# Mutations in a minibinder against a phage associated protein

The target is a phage associated protein from Pseudomonadota.

Target sequence: MSITLGRNHQINCDEKDLYKFIGYLANHPTDVNLVFEKNSVQGAWGDEGRIQFFSSKAQNIFVPLGFKFTAGVGNIAYRLNCNELFEMLSQLGFVSGGKQNLSTIKANIPSQFHAEFDAGANM

Starting binder sequence: SRRARVLAELQKLAAEAREKAKESADPVLFRNVLVNDVQNFEDRSRAEFGPPSPDINALTARFVLGMQREFPSFVERLRAQ

This is the structural model for those sequences.
């Protein structure tokens, strides 16, 4: 089943590949930084949650699967901005930063996608 | 000039990121804080003054990469005190 997220269709992928991406986000704390800004009173500028990536690894894996990345500050990092994804990540138990609790997050994911989640987490 | 203001702000943001990182001595935290704060600054600057010129973009990239490369020696000096 195909899923489309973000007002610019930043994510247009097979549903199983979304959970692979979520697994990647959960277990790559040196590559990934999650910036939650949706609760900020001053969050109108950049009110989309932001995921920063500090290597090309995620792009190489996920661009072919339907994920769009944009260049970040000074072309040093890449980002994916998508409030719909951040709402989902928050509901699954993600927190700001790079470190996540894998067992907590996995427990909130439908069991049919646990294999894809584990695959993304171990990439 | 816009270039001079950018350099001054980058120096300020790097100093603030160093202060936050020194408690943990974590280069990943330093990188995350610095890059996020620089990105917020650039986003506000773009909204006020338009997109950065190529030389401002290059200045920003070189500054941030230089700070990330120097962070381990900064932490070593703090730990020696």
């Amino acid at each position: 089943m195909s899923i489309t997220l973000g007002r610019n269709h930043q994510i247009n992928c097979d549903e199983k590949d979304l959970y692979k991406f979520i697994g990647y986000l959960a277990n790559h704390p040196t590559d990934v930084n999650l910036v939650f800004e949706k609760n900020s009173v001053q969050g109108a500028w950049g009110d989309e949650g932001r995921i920063q990536f500090f290597s090309s690894k995620a792009q190489n894996i996920f661009v072919p699967l339907g994920f769009k990345f944009t260049a970040g500050v000074g072309n040093i990092a890449y980002r994916l901005n998508c409030n719909e994804l951040f709402e989902m990540l928050s509901q699954l138990g993600f927190v700001s930063g790079g470190k996540q609790n894998l067992s907590t997050i996995k427990a909130n994911i439908p069991s049919q996608f646990h294999a894809e989640f584990d695959a993304g987490a171990n990439m | 000039s816009r270039r001079a203001r950018v350099l001054a702000e980058l120096q300020k943001l790097a100093a603030e990121a160093r202060e936050k990182a020194k408690e943990s001595a974590d280069p990943v935290l330093f990188r995350n804080v610095l890059v996020n704060d620089v990105q917020n600054f650039e986003d506000r600057s773009r909204a006020e003054f338009g997109p950065p010129s190529p030389d401002i973009n290059a200045l920003t990239a070189r500054f941030v990469l230089g700070m990330q490369r120097e962070f381990p020696s900064f932490v070593e000096r703090l730990r020696a005190q």

All structures and changes in binding described here are computed predictions, and none has been checked by measurement.

## Round 1: N57D

Binder N57, on helix 3, only grazes target G74. Replacing it with aspartate is predicted to weaken binding, so the starting design remains the running best. The variant has no reliably modelled pose. One possibility is that a negative charge sits less comfortably than a neutral amide beside the backbone of this target loop.

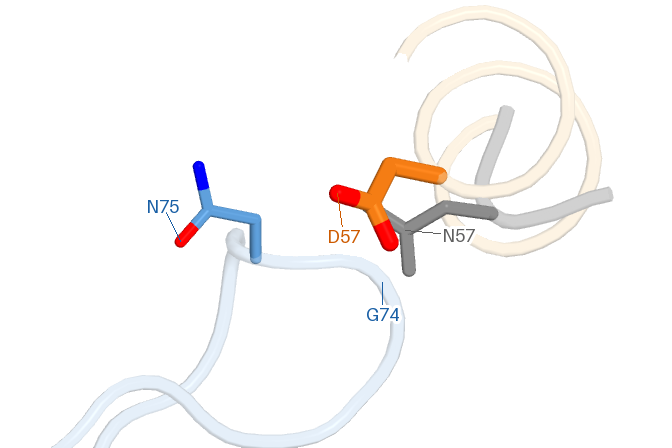
N57D near target G74 and N75, with the old side chain in gray, the new one in orange and target residues in blue. In every panel, a dashed line is a polar contact in that particular model; the text goes by what most predictions agree on, which may be fewer bonds.

## Round 2: V35F and T60V

Binder V35, on helix 2, rests against target F54, while binder T60, on helix 3, brushes target V73 and I76. Mutating them to phenylalanine and valine is expected to hurt, and the pair is dropped. The complex is too uncertain for its contacts to be read, and this round cannot separate the two mutations.

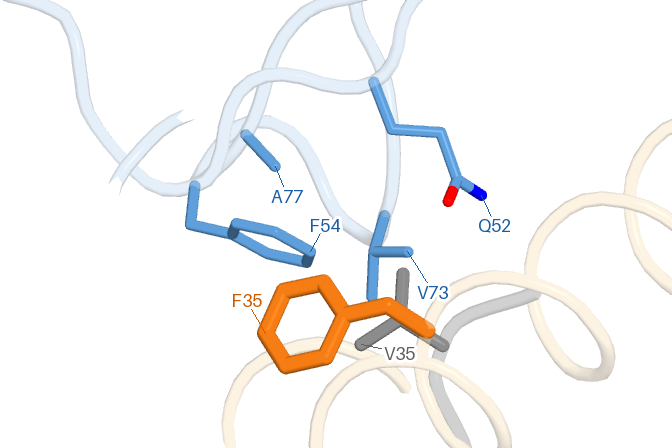
V35F with target Q52, F54, V73 and A77.

## Round 3: N32L and N57L

Leucine replaces two binder asparagines: N32 on helix 2, which lies against target N33, and N57, at the edge of target G74. Predicted binding weakens sharply, and neither mutation is kept. No dependable pose emerges. Hydrophobic side chains may suit these polar surroundings poorly, though either site could be responsible.

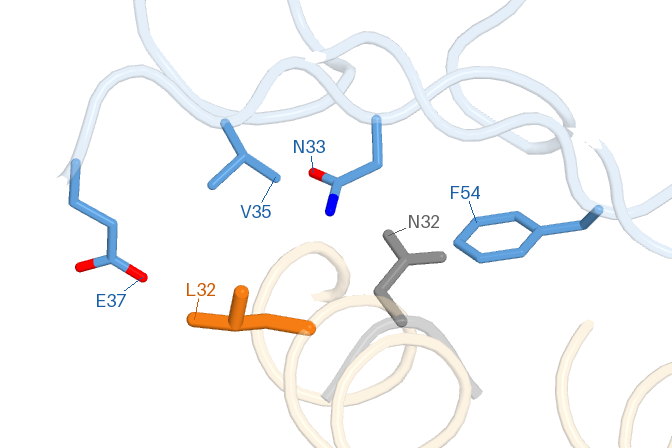
N32L with target N33, V35, E37 and F54.

## Round 4: Q68D

Binder Q68, on helix 3, makes glancing contact with target I76. Aspartate here is expected to hurt considerably and is set aside. The binder's placement becomes uncertain, so the cause is a guess: a short, charged side chain may be a poor neighbour for the hydrophobic isoleucine.

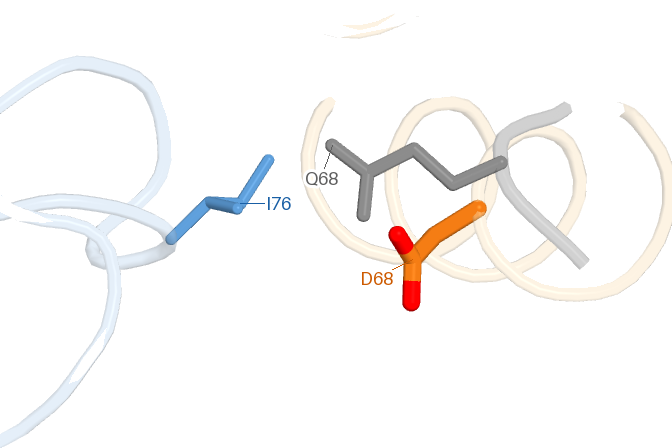
Q68D near target I76, with the variant superimposed on the earlier design's pose.

## Round 5: N40Y

Tyrosine replaces binder N40, a helix 2 residue that hydrogen bonds to target R50. The mutation is predicted to weaken binding greatly, leaving the running best unchanged. There is no trustworthy pose, but the bulky ring probably cannot reproduce the small amide's bond to the arginine.

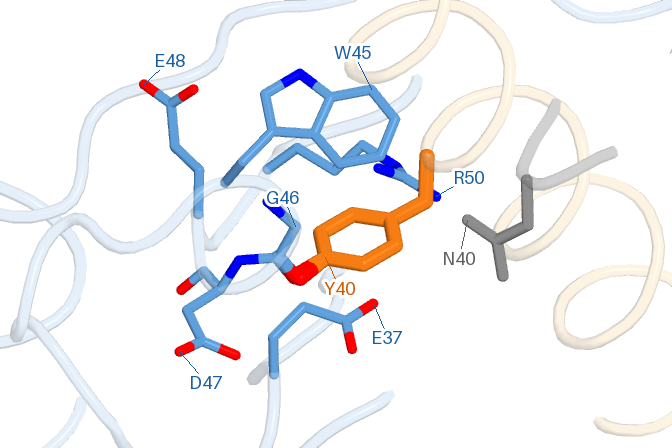
N40Y among target E37, W45, D47, E48 and R50.

## Round 6: D43W

Binder D43, on helix 2, forms a salt bridge with target R79. With tryptophan in its place, binding is predicted to be far weaker, so aspartate stays. The new contacts cannot be assigned with confidence. Loss of the charge pair is a likely cause, perhaps compounded by the size of the indole.

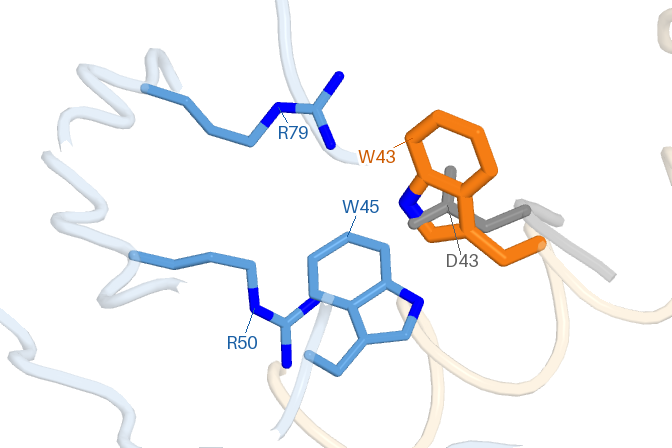
D43W with target W45, R50 and R79.

## Round 7: L29E

Binder L29, on helix 2, has no consistent contact with the target. Changing it to glutamate is predicted to strengthen binding greatly, and the variant becomes the running best.

E29 makes no lasting contact either. Elsewhere, binder R46 moves away from the like charge of target R79, and binder L65 loses touch with target I76. These shifts do not clearly explain the gain, which may reflect a more favourable surface charge or an effect on the helix itself.

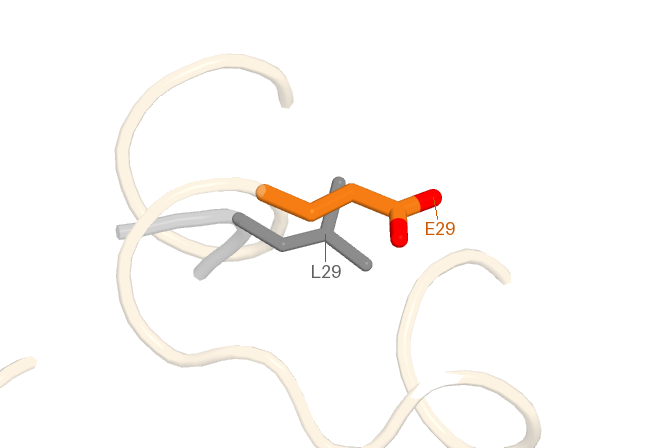
L29E on the binder, with no target residue near enough to be drawn.

## Round 8: V35F

In the running best, binder V35 touches target F54 and I76. Phenylalanine at this position is expected to help, and it is carried forward with L29E.

F35 keeps both contacts, reaches target V73 and A77, and makes a backbone hydrogen bond with target Q52. Binder E42 gains a hydrogen bond to the backbone of target G74, binder V64 shifts from target I76 to V73, and binder L65 regains target I76. The ring appears to fill a hydrophobic patch that valine only partly covers.

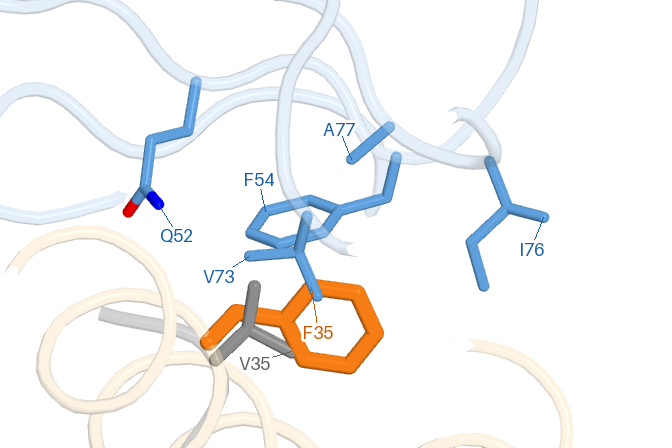
V35F among target Q52, F54, V73, I76 and A77.

## Round 9: T60V

Binder T60 now sits against target G74. Valine, which swaps its hydroxyl for a methyl group, is predicted to weaken binding and is not adopted. V60 touches the same glycine, so the contacts offer no explanation, although a hydroxyl may be preferable beside the loop backbone. T60V may therefore have contributed to the loss in round 2.

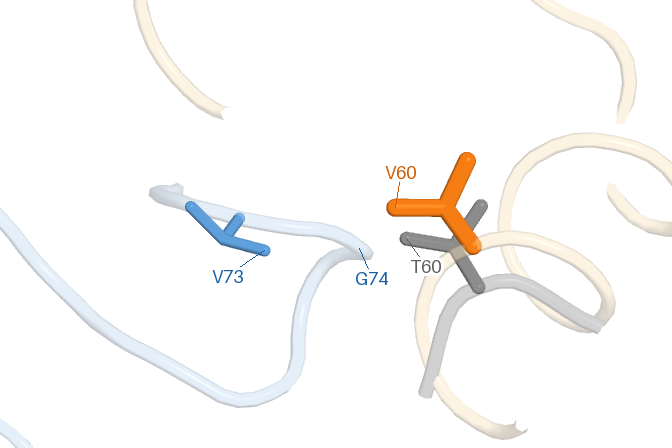
T60V beside target V73 and G74.

## Round 10: A61R

Arginine replaces binder A61, which lies on helix 3 against target G74 and I76. This is expected to hurt, and alanine is retained. R61 still touches target I76 and adds a hydrogen bond to the G74 backbone. The cost of confining a long, charged side chain here plausibly outweighs that bond.

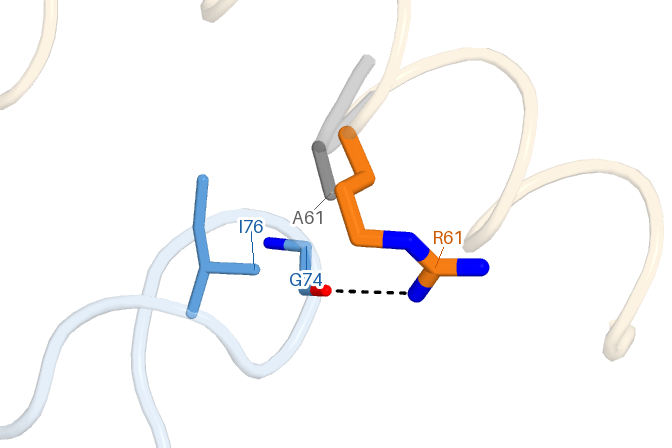
A61R beside target G74 and I76.

## Round 11: N32L and L65W

Binder N32, now touching target N33 and F54, becomes leucine, and binder L65, on helix 3 against target I76, becomes tryptophan. A large loss of binding is predicted, and both are discarded. The variant cannot be placed reliably. N32L also appears in round 3, which makes it a suspect, but crowding by tryptophan is possible too.

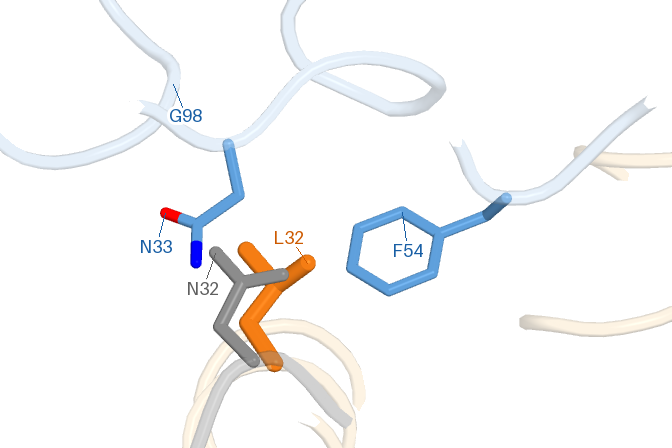
N32L with target N33, F54 and G98.

## Round 12: T60V and R62N

Valine replaces binder T60, next to target G74, while asparagine replaces binder R62, a helix 3 residue with no stable target contact. The pair is expected to hurt badly and is not kept.

V60 still meets target G74 and N62 stays out of steady contact, but binder F35 loses its backbone bond with target Q52. Because the loss exceeds that for T60V alone, R62N seems to add an indirect penalty, perhaps because asparagine supports a helix less well.

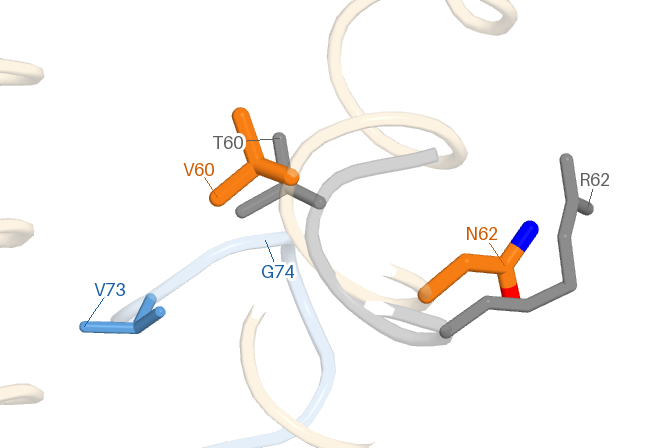
T60V and R62N, with target V73 and G74.

## Round 13: D43L

Leucine takes the place of binder D43, the salt bridge partner of target R79. Predicted binding falls steeply, and the running best stands. No convincing pose is obtained. As leucine and tryptophan differ in size yet both fare poorly, the missing negative charge is the simplest shared explanation.

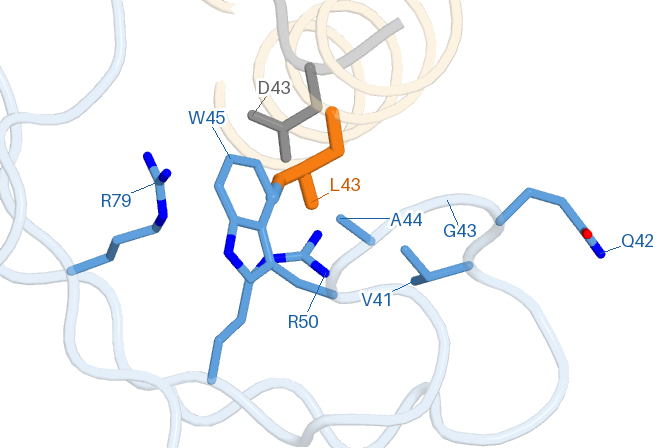
D43L with target V41, Q42, W45, R50 and R79.

## Round 14: N32S

Binder N32, which contacts target N33 and F54, is shortened to serine. The mutation is predicted to weaken binding substantially and is dropped.

S32 keeps target N33 but no longer reaches F54. Binder F35 loses its bond with target Q52 and its contact with I76, and binder Q39 parts from target R79. New contacts form elsewhere: binder D26 makes a salt bridge with target K99, and binder V28 meets target P29 and K99. This suggests that the binder shifts, gaining at the periphery while loosening at the centre.

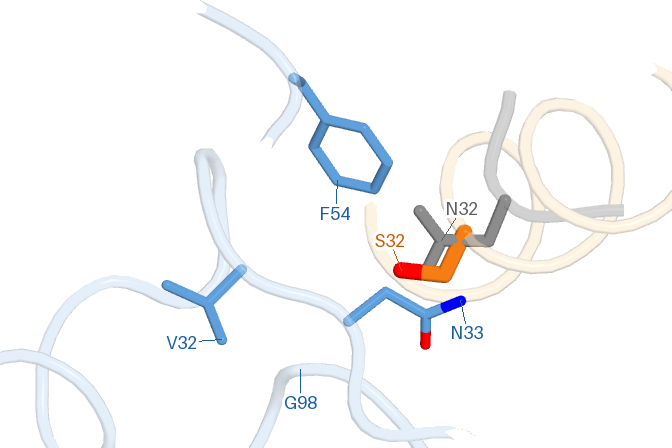
N32S with target V32, N33, F54 and G98.

## Round 15: N32E

Glutamate is placed at binder N32, the same neighbour of target N33 and F54. It is expected to hurt severely, so asparagine remains. The pose is too doubtful to yield contacts. The added length, the charge or both may be incompatible with a site that accommodates a compact, neutral amide.

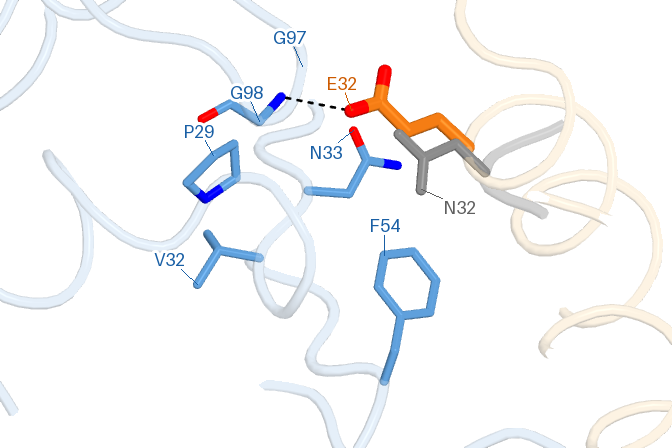
N32E with target P29, V32, N33, F54, G97 and G98.

## Round 16: N32F and N57Q

Binder N32, against target N33 and F54, becomes phenylalanine, while binder N57, which skims target G74 and N75, becomes glutamine. Much weaker binding is predicted, and neither is carried forward. There is no reliable complex, and the two effects cannot be separated. Still, every variant lacking N32 fares poorly, consistent with a need for its particular size and polarity.

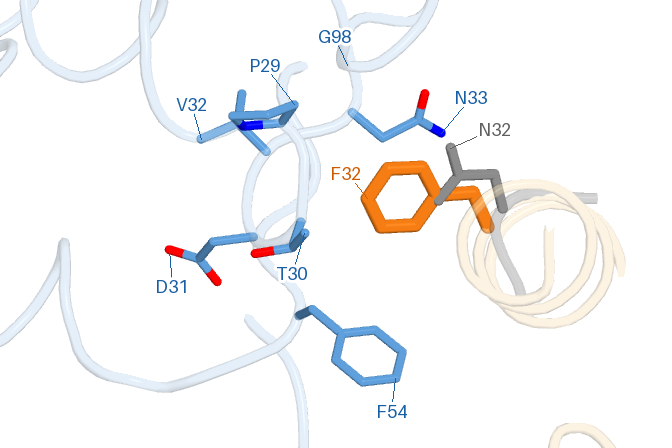
N32F with target P29, T30, N33, F54 and G98.

## Round 17: F35M

Binder F35 contacts target F54, V73, I76 and A77 and has a backbone bond with target Q52. Methionine in its place is expected to hurt markedly, and phenylalanine stays.

M35 preserves the bond and the contacts with target F54 and V73, but loses I76 and A77. Binder A61 also separates from target G74. Hydrophobicity alone seems insufficient, since a flexible chain covers less of this patch than the broad, rigid ring.

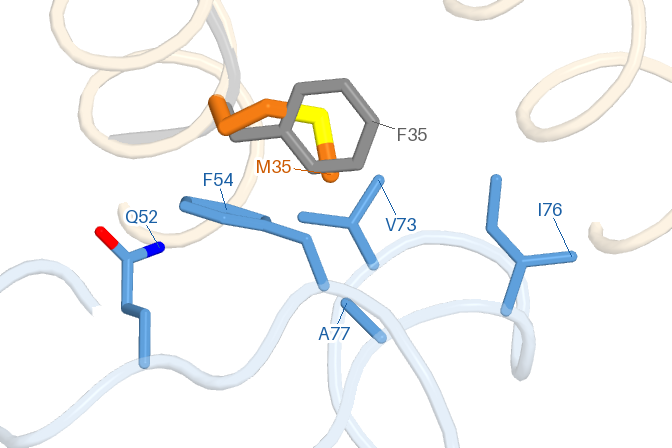
F35M among target Q52, F54, V73, I76 and A77.

## Round 18: R31W and N36Y

On helix 2, binder R31 hydrogen bonds to the backbone of target T30 and leans on target F54. Binder N36 touches target V35 and hydrogen bonds to target R50. Converting them to tryptophan and tyrosine is predicted to weaken binding greatly, and the running best is unchanged. The resulting pose is uncertain. Lost hydrogen bonds or added bulk at either position could account for the outcome.

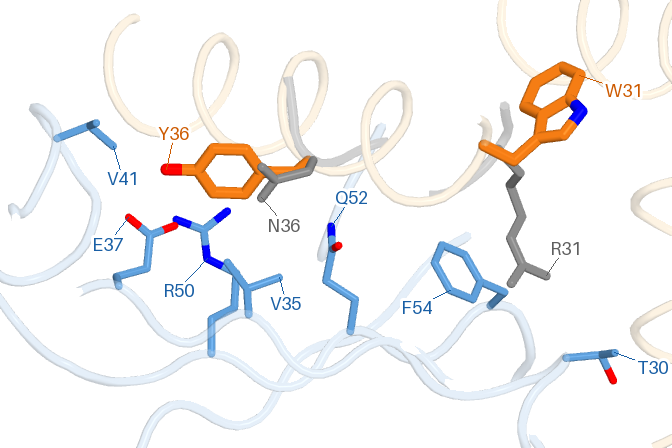
R31W and N36Y, superimposed on the earlier design's pose, with target T30, V35, R50, Q52 and F54.

## Round 19: R46E and S73R

In the running best, binder R46 on helix 2 again lies near the like charge of target R79, while binder S73 on helix 3 has no persistent target contact. They become glutamate and arginine, respectively. Together the mutations are predicted to strengthen binding, and both join the running best.

Neither new residue contacts the target steadily. Binder N36 gains a backbone hydrogen bond with target Q52, and binder E42 gains a bond to the backbone of target V73. Binder Q39 gives up target G72 and its own bond to the V73 backbone, bonding to target R79 instead. Relief of repulsion near R79 is a plausible cause, but neither mutation is tested alone.

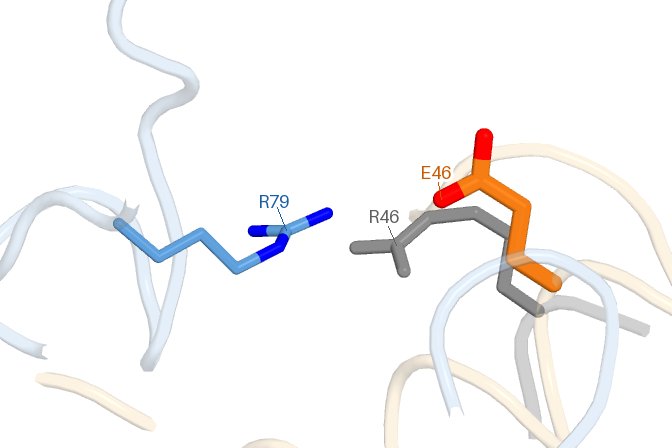
R46E with target R79.

## The overall best design

The best design carries L29E, V35F, R46E and S73R. It is predicted to bind far more strongly than the starting design, and its interface is modelled with confidence.

Final binder sequence: SRRARVLAELQKLAAEAREKAKESADPVEFRNVLFNDVQNFEDRSEAEFGPPSPDINALTARFVLGMQREFPRFVERLRAQ

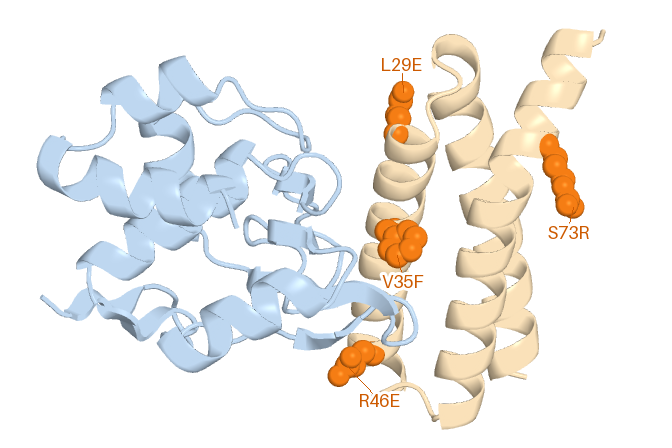
The whole final complex, with the target in pale blue, the binder in pale orange and the side chains that differ from the start as orange spheres.

## What this target wants from a binder

The predictions favour an aromatic ring at binder position 35, spanning target F54, V73, I76 and A77. Valine and methionine both cover less of this surface. Binder V38, V64 and L65 extend the hydrophobic contact over target V73 and I76. Beside target G74, compact, uncharged binder residues are preferred: N57 over aspartate, T60 over valine and A61 over arginine.

The polar half of the modelled interface centres on target R50 and R79. Binder D43 forms salt bridges with both, while binder N36 and N40 hydrogen bond to R50 and binder Q39 to R79. The predictions thus favour an acid at position 43 with amides nearby. Earlier on helix 2, they support keeping N32 against target N33 and F54, alongside binder R31, which bonds to the target T30 backbone.

Changes expected to hurt include hydrophobic residues at binder position 43, tyrosine at 40, aspartate at 68, and serine or glutamate at 32. Positions without steady target contact also deserve attention: the predictions favour glutamate at 29 and the pairing of E46 with R73, and they suggest keeping R62.